Student: How does a binder hold a helical surface where greasy side chains sit right beside charged ones? That is the problem posed by pyocin activator protein PrtN from Comamonadaceae.

The target sequence is: MSILTQMVLIEKHGLRVDLEGLAKILDTTPPNLRRRISEQTLQIPTYVDGGKRWADIRDVAEYLDARRAEARQMHAHGARGLEVV

The starting minibinder, 94 residues long, is: SRRRAREQLEEAIEEFQEFLEEVEEEIEELEEEAEDEEELEELMEDLELAKEFLELLKKSPGRPAAGYRQARQNLKLMQRYIRQRVREYKEANQ

A model of the two together, with the target as the first chain:
Amino acid sequence: MSILTQMVLIEKHGLRVDLEGLAKILDTTPPNLRRRISEQTLQIPTYVDGGKRWADIRDVAEYLDARRAEARQMHAHGARGLEVV
Amino acid sequence: SRRRAREQLEEAIEEFQEFLEEVEEEIEELEEEAEDEEELEELMEDLELAKEFLELLKKSPGRPAAGYRQARQNLKLMQRYIRQRVREYKEANQ
Repeated sequence: MSILTQMVLIEKHGLRVDLEGLAKILDTTPPNLRRRISEQTLQIPTYVDGGKRWADIRDVAEYLDARRAEARQMHAHGARGLEVV
Repeated sequence: SRRRAREQLEEAIEEFQEFLEEVEEEIEELEEEAEDEEELEELMEDLELAKEFLELLKKSPGRPAAGYRQARQNLKLMQRYIRQRVREYKEANQ
């Protein structure tokens, strides 16, 4: 979708974020993220390096773009239904 | 030099800001004539991301010379991308 999202996030956060950084980006908490990781319901890949859990910022950007695209698709369906006239 | 690289970045920032102002005015005119707002909303969101990138560059403190040069290159790439998006929208809606 957008190389723009990657460029913005890289400029703001660097190439990877720890769980605190990821929680801030997603407007949630580290305990919530740890729960989602444990339950395998977090749609962003994470990995352990140096005793910390990280996410590659490019994967974060892809997730955000996917969520935006999904929301736009749902909005278009509702608008198309009302606008069919 | 580091100072020269910084000055070149500052110049590119001013040019990009003027570019974004022109694109914003163009989008406002396109919005008045738009039949399909979804595509225009995507372009408007790209513009907002570009504005956020610009603000991040303005707030960045000192960098080594290579850092300033990389930021300038990224700014030029973003400007080219926005031009392409506007062109694509206009071609699809004429």

Tutor: It has to cover the nonpolar atoms without stranding the charges. The target offers Ile3, Leu4, Met7 and Val8, bordered by Glu11 and Lys12, with Arg68 and Arg72 alongside. The binder meets them mainly with its second and third helices. All structures and outcomes here are computed predictions, and none is an experimental measurement.

Student: Take binder glutamate 38 to valine first. What happens?

Tutor: The substitution is predicted to be tolerated. Glu38, in the second helix, hydrogen bonds to target Arg72 through the backbone, and Val38 does too, which may explain the indifference. The starting sequence remains the working design, the one each new design is built on and compared with.

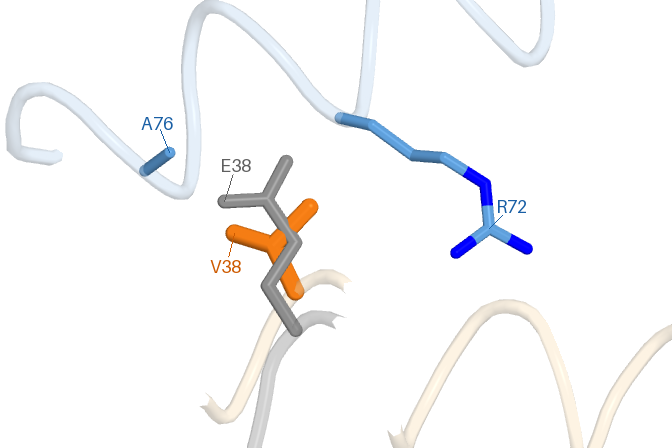
Glutamate 38 to valine near target Arg72 and Ala76, with the old side chain gray, the new one orange and target residues blue. The close-ups each come from a single predicted structure, whose polar contacts are dashed; the text goes by what most predictions agree on, which may be fewer bonds.

Student: What about glutamate 38 to tryptophan, together with arginine 63 to tryptophan?

Tutor: That pair is predicted to impair binding. It removes the salt bridge from binder Arg63, in a loop, to target Glu11, and adds bulk near target Arg72. The model cannot place this design reliably, so neither tryptophan can be singled out.

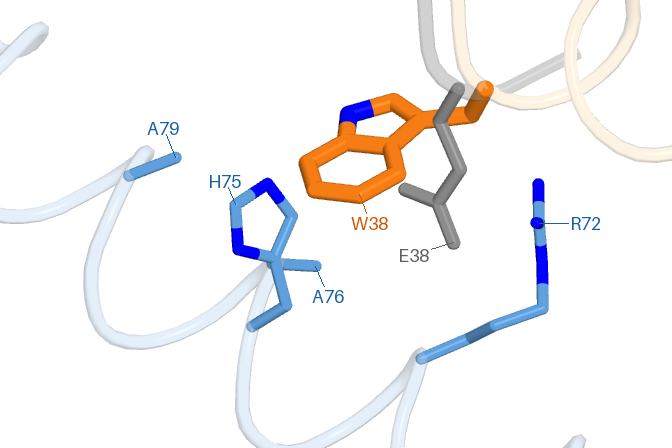
Glutamate 38 to tryptophan, overlaid on the earlier pose, with target Arg72, His75, Ala76 and Ala79.

Student: And glutamate 45 to threonine with arginine 63 to glutamate?

Tutor: Predicted binding is essentially unchanged. Thr45 still rests against target Arg68 but gives up the salt bridges to Arg68 and Arg72. Glu63 makes no lasting contact, while binder Ala65 now meets target Glu11, including through a backbone hydrogen bond. Either that compensates or the lost bridges contribute little. Neither substitution is kept.

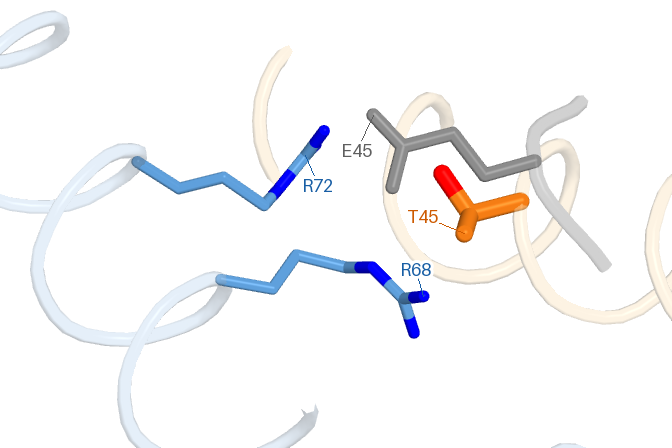
Glutamate 45 to threonine beside target Arg68 and Arg72.

Student: Does glutamate 29 to arginine matter?

Tutor: The modelled interaction stays about the same. This position in the binder's first helix has no persistent target contact with either residue, so the reversed charge probably goes unnoticed.

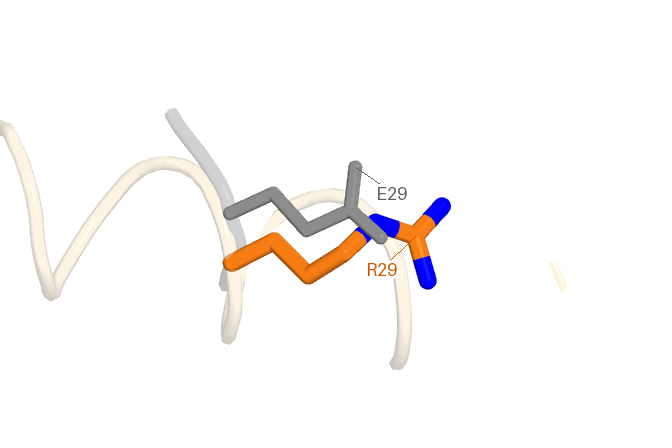
Glutamate 29 to arginine, with no target residue near enough to draw.

Student: Suppose glutamate 45 goes to histidine and leucine 49 to phenylalanine.

Tutor: This design is predicted to bind more weakly. Binder Glu45 pairs with target Arg68 and Arg72, and binder Leu49 lies on target Leu4 and Val8. Histidine removes the negative charge and phenylalanine needs more room, but with no dependable pose the effects cannot be separated.

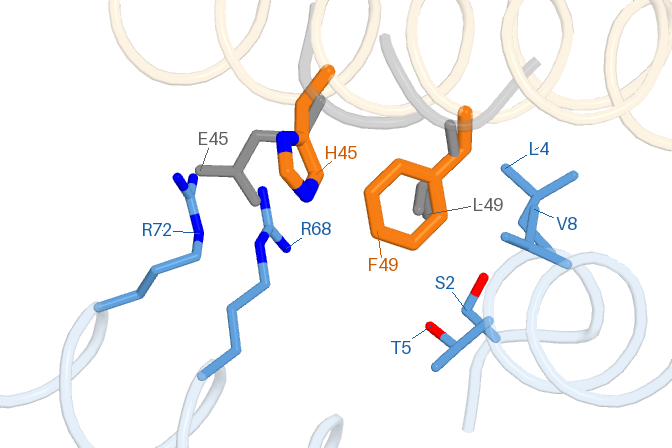
Leucine 49 to phenylalanine and glutamate 45 to histidine, with target Leu4, Thr5, Val8, Arg68 and Arg72.

Student: How does phenylalanine 53 to leucine fare?

Tutor: It is predicted to be damaging. From the second helix, binder Phe53 spans target Met7, Val8 and Glu11. The leucine design's placement is uncertain, but a smaller, branched side chain plausibly cannot cover what the flat ring does.

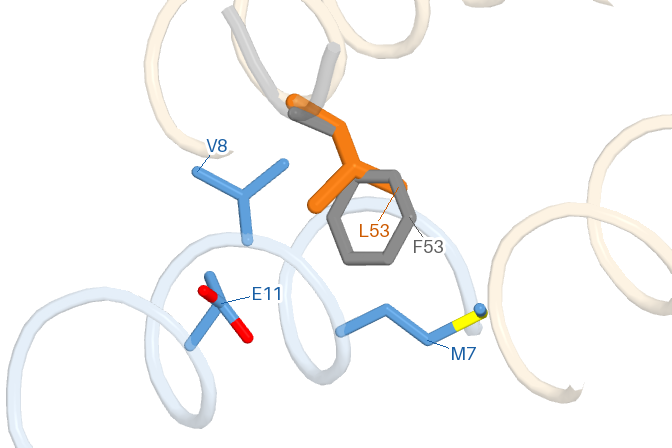
Phenylalanine 53 to leucine near target Met7, Val8 and Glu11.

Student: What does glutamate 42 to asparagine do?

Tutor: It is predicted to be tolerated, though with doubt, because the model does not settle on a pose. Binder Glu42 lies against target Arg72 and forms a salt bridge with it, which neutral asparagine cannot do. That hints the charge is dispensable. The working design is still the starting one.

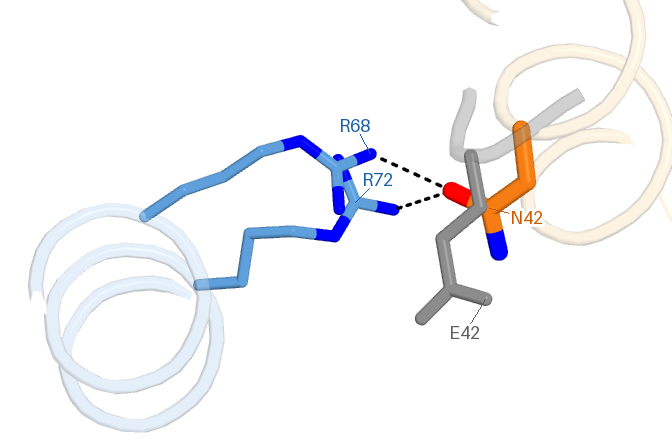
Glutamate 42 to asparagine beside target Arg68 and Arg72.

Student: And phenylalanine 53 to tyrosine?

Tutor: Predicted binding is improved, and this becomes the working design. Tyr53 covers the same target residues, Met7, Val8 and Glu11, while binder Leu57 loses its contact with Glu11. A ring with a polar tip may suit this boundary between greasy and charged surface, but no new hydrogen bond appears, so the contacts do not explain the gain.

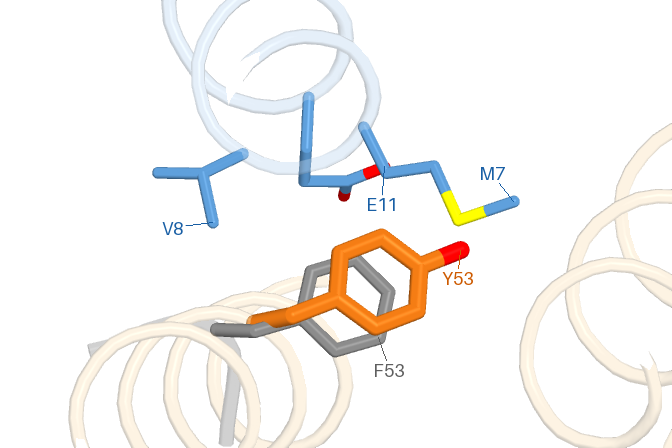
Phenylalanine 53 to tyrosine against target Met7, Val8 and Glu11.

Student: With Tyr53 in place, what about glutamate 52 to lysine?

Tutor: The modelled interaction gets weaker. Binder Glu52 leans on target Val8 and forms a salt bridge with target Lys12. Lys52 instead puts a positive charge near that lysine, probably turning attraction into repulsion. Binder Leu56 picks up contact with Val8, evidently without making up the loss.

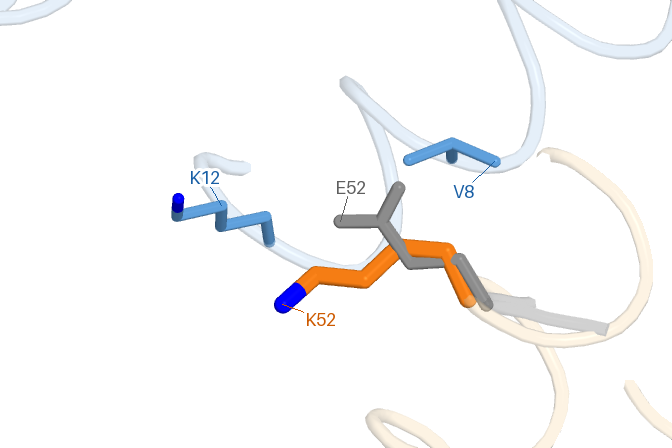
Glutamate 52 to lysine near target Val8 and Lys12.

Student: What comes of methionine 78 to alanine?

Tutor: It is predicted to be advantageous, and Ala78 joins the working design. Met78, in the binder's third helix, presses on target Leu4 and Met7, whereas alanine only grazes them. Target Val8 also loses binder Leu49 and gains binder Leu56. Perhaps the long methionine crowds the interface and a short side chain lets the helices settle.

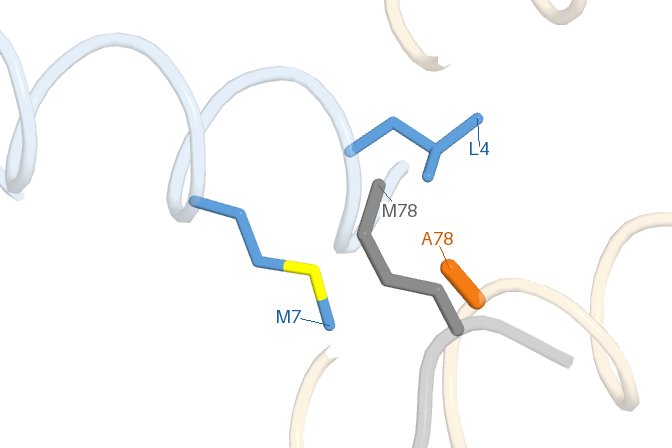
Methionine 78 to alanine beside target Leu4 and Met7.

Student: Now glutamate 38 to valine together with glutamate 42 to alanine?

Tutor: This design is predicted to bind more tightly, so both are carried forward. Position 38 by now only brushes the target near Arg72 and Ala76, with either residue. Ala42 keeps contact with target Arg72 without the salt bridge. Binder Glu41 now lies against that arginine, binder Asp46 hydrogen bonds to target Ser2, and binder Glu45 loses its bridge to target Arg68.

Trimming this acidic stretch may allow a better fit. Val38 alone makes little difference in the starting design, but the background has changed and Ala42 never appears alone, so the credit stays with the pair.

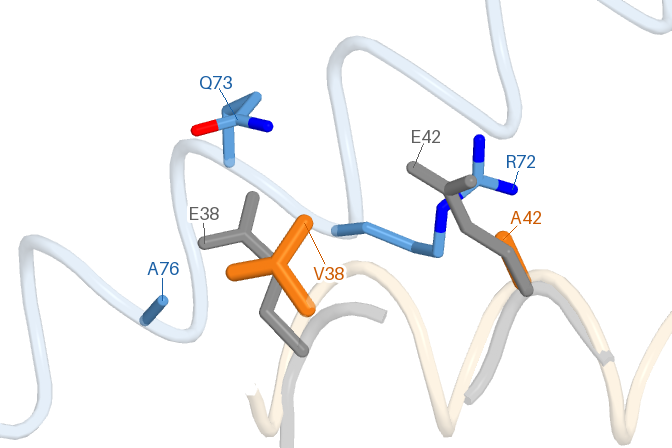
Glutamate 38 to valine and glutamate 42 to alanine, with the old binder overlaid on the new pose, near target Arg72, Gln73 and Ala76.

Student: What about leucine 49 to phenylalanine by itself?

Tutor: Predicted binding is greatly reduced. In the working design, Leu49 sits on target Leu4 and Thr5. Phe49 leaves Leu4 and touches target Thr5, Val8 and Arg68. Binder Asp46 loses its hydrogen bond to target Ser2, and binder Ala78 its contact with target Met7. The ring seems too bulky for the leucine's place and disturbs the surrounding fit.

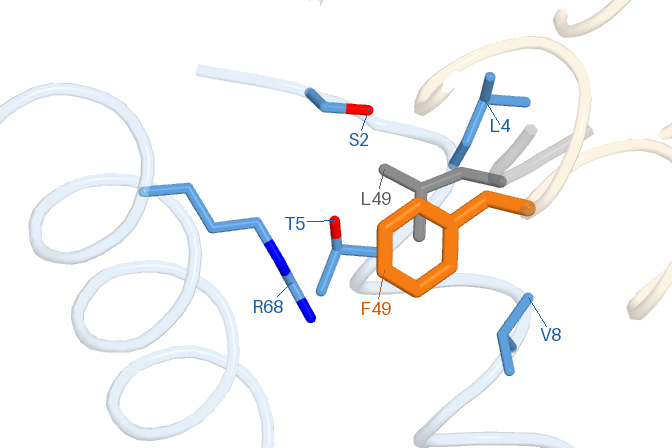
Leucine 49 to phenylalanine among target Ser2, Leu4, Thr5, Val8 and Arg68.

Student: How about tyrosine 81 to histidine?

Tutor: It is predicted to be tolerated, but is not adopted. Tyr81, in the binder's third helix, covers target Ser2, Ile3 and Leu4. Histidine lets go of Ser2 and retains the hydrophobic pair, so a smaller ring appears sufficient.

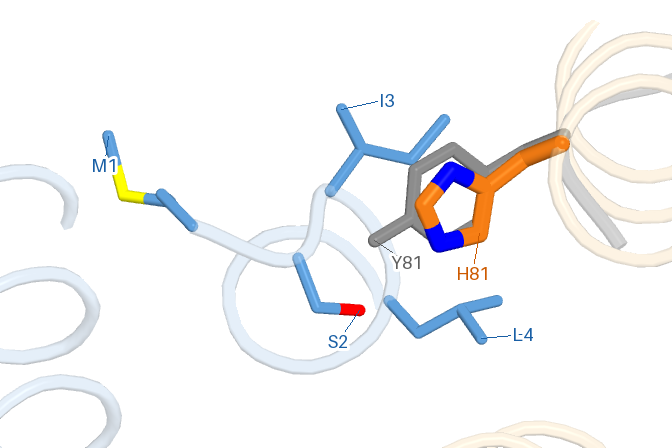
Tyrosine 81 to histidine near target Met1, Ser2, Ile3 and Leu4.

Student: Take alanine 42 to asparagine with glutamate 52 to aspartate.

Tutor: Together they are predicted to impair binding. Asn42 adds a hydrogen bond to target Arg72, and binder Glu45 regains its bridge to target Arg68. But Asp52 scarcely reaches target Val8 and no longer pairs with target Lys12. Binder Glu41, Asp46 and Leu49 also lose their links to target Arg72, Ser2 and Thr5, respectively. Aspartate may have the charge without the reach, though either substitution could be responsible.

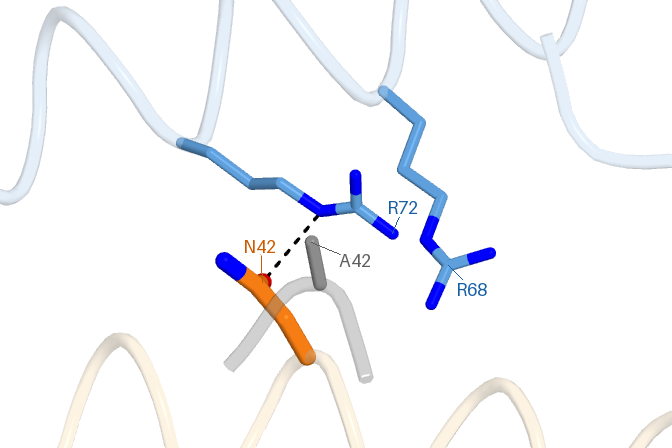
Alanine 42 to asparagine beside target Arg68 and Arg72.

Student: And glutamine 79 to arginine along with tyrosine 81 to histidine?

Tutor: Predicted binding is about level with the working design, which stays as it is. Binder position 79 does not engage the target steadily with either residue, and His81 again covers target Ile3 and Leu4. The arginine seems to add nothing.

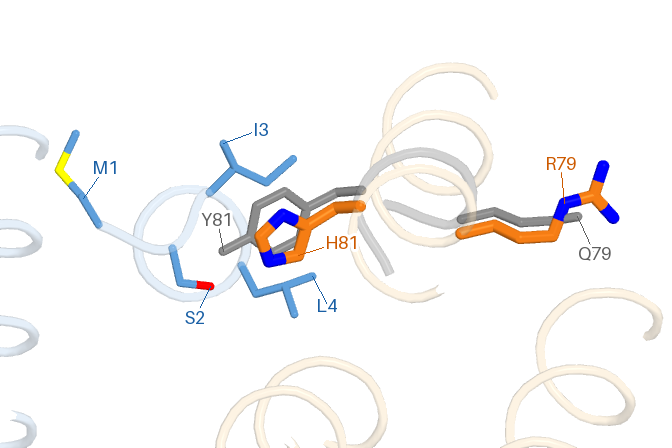
Tyrosine 81 to histidine and glutamine 79 to arginine, with target Met1, Ser2, Ile3 and Leu4.

Student: What does glutamine 94 to serine do?

Tutor: The modelled interaction hardly changes. This is the binder's last residue, and neither version holds on to the target. The light contact between binder Ala78 and target Met7 drops out, at no apparent cost.

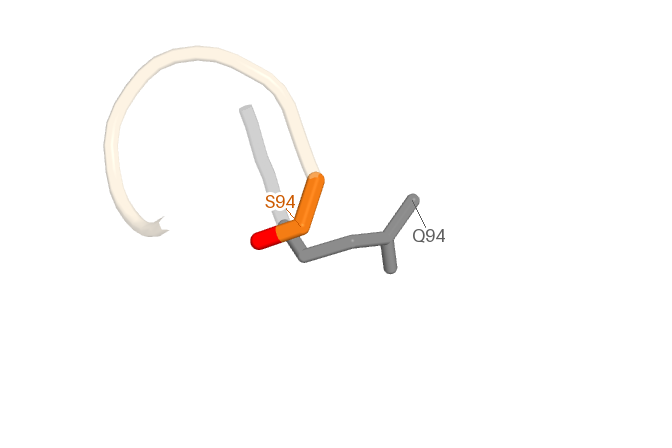
Glutamine 94 to serine, with no target residue within drawing range.

Student: What if glutamate 52 goes to lysine and leucine 56 to alanine?

Tutor: The design is predicted to bind much more weakly. Lys52 touches target Val8 but cannot pair with target Lys12. Binder Leu56 spans target Val8, Glu11 and Lys12, and alanine gives up Val8. Binder Glu41, Asp46 and Leu49 again lose contacts, while binder Leu57 meets target Glu11 and binder Glu45 bridges to target Arg68. Lys52 alone is unfavorable in an earlier background, and thinner cover over Val8 may add to that, but the shares are unknown.

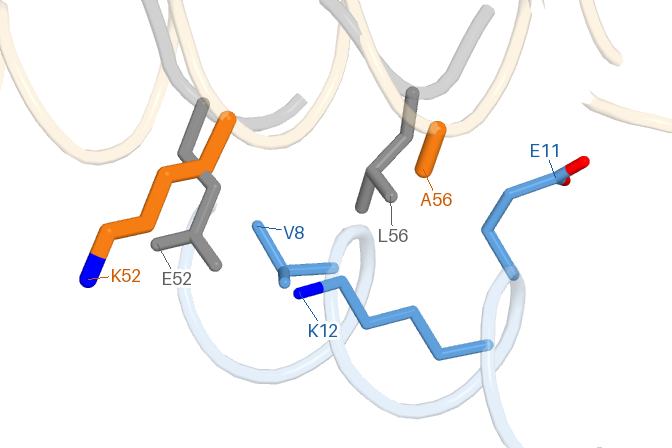
Leucine 56 to alanine and glutamate 52 to lysine near target Val8, Glu11 and Lys12.

Student: And leucine 56 to lysine?

Tutor: That is predicted to be severely damaging, and no trustworthy pose emerges. Leucine can lie over target Val8 and the carbon stems of Glu11 and Lys12. Lysine might pair with the glutamate, but it also brings a charge close to Val8 and Lys12, which probably costs more.

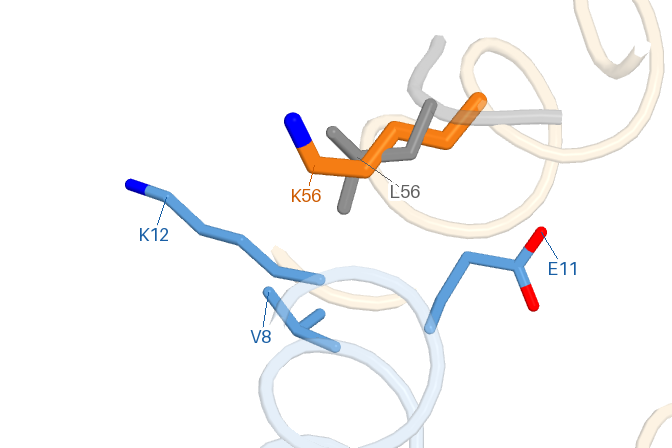
Leucine 56 to lysine beside target Val8, Glu11 and Lys12.

Student: Which design comes out best overall?

Tutor: The one combining phenylalanine 53 to tyrosine, methionine 78 to alanine, glutamate 38 to valine and glutamate 42 to alanine. It is predicted to bind far more tightly than the start, with a confidently modelled interface.

Its sequence is: SRRRAREQLEEAIEEFQEFLEEVEEEIEELEEEAEDEVELEALMEDLELAKEYLELLKKSPGRPAAGYRQARQNLKLAQRYIRQRVREYKEANQ

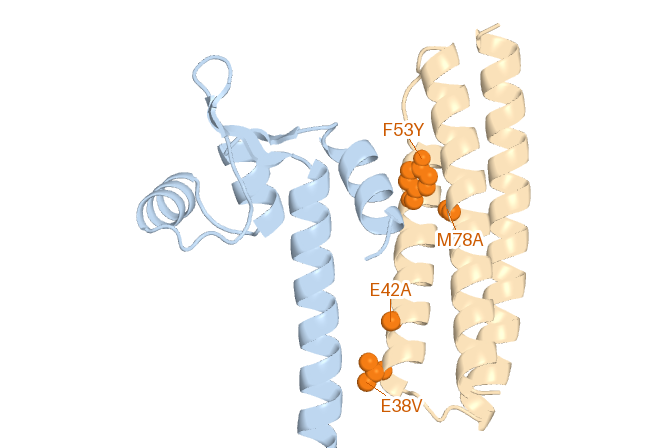
The final complex, with the target pale blue, the binder pale orange and side chains that differ from the start as orange spheres.

Student: So what does this target want from a binder?

Tutor: The predictions favor closely fitted cover for target Leu4, Met7 and Val8, supplied mostly by the binder's second helix. That means leucine at 49 and 56 and an aromatic ring at 53, preferably tyrosine. Glutamate at 52 has both the charge and the length for target Lys12. On the binder's third helix, they favor small alanine at 78 and accept tyrosine or histidine at 81, over target Ile3 and Leu4.

Near target Arg72, binder Val38 and Ala42 together are preferred to the glutamates, so more salt bridges need not mean tighter predicted binding. Binder positions 29, 79 and 94 seem to matter little. The predictions argue against phenylalanine at 49, leucine at 53, and lysine at either 52 or 56.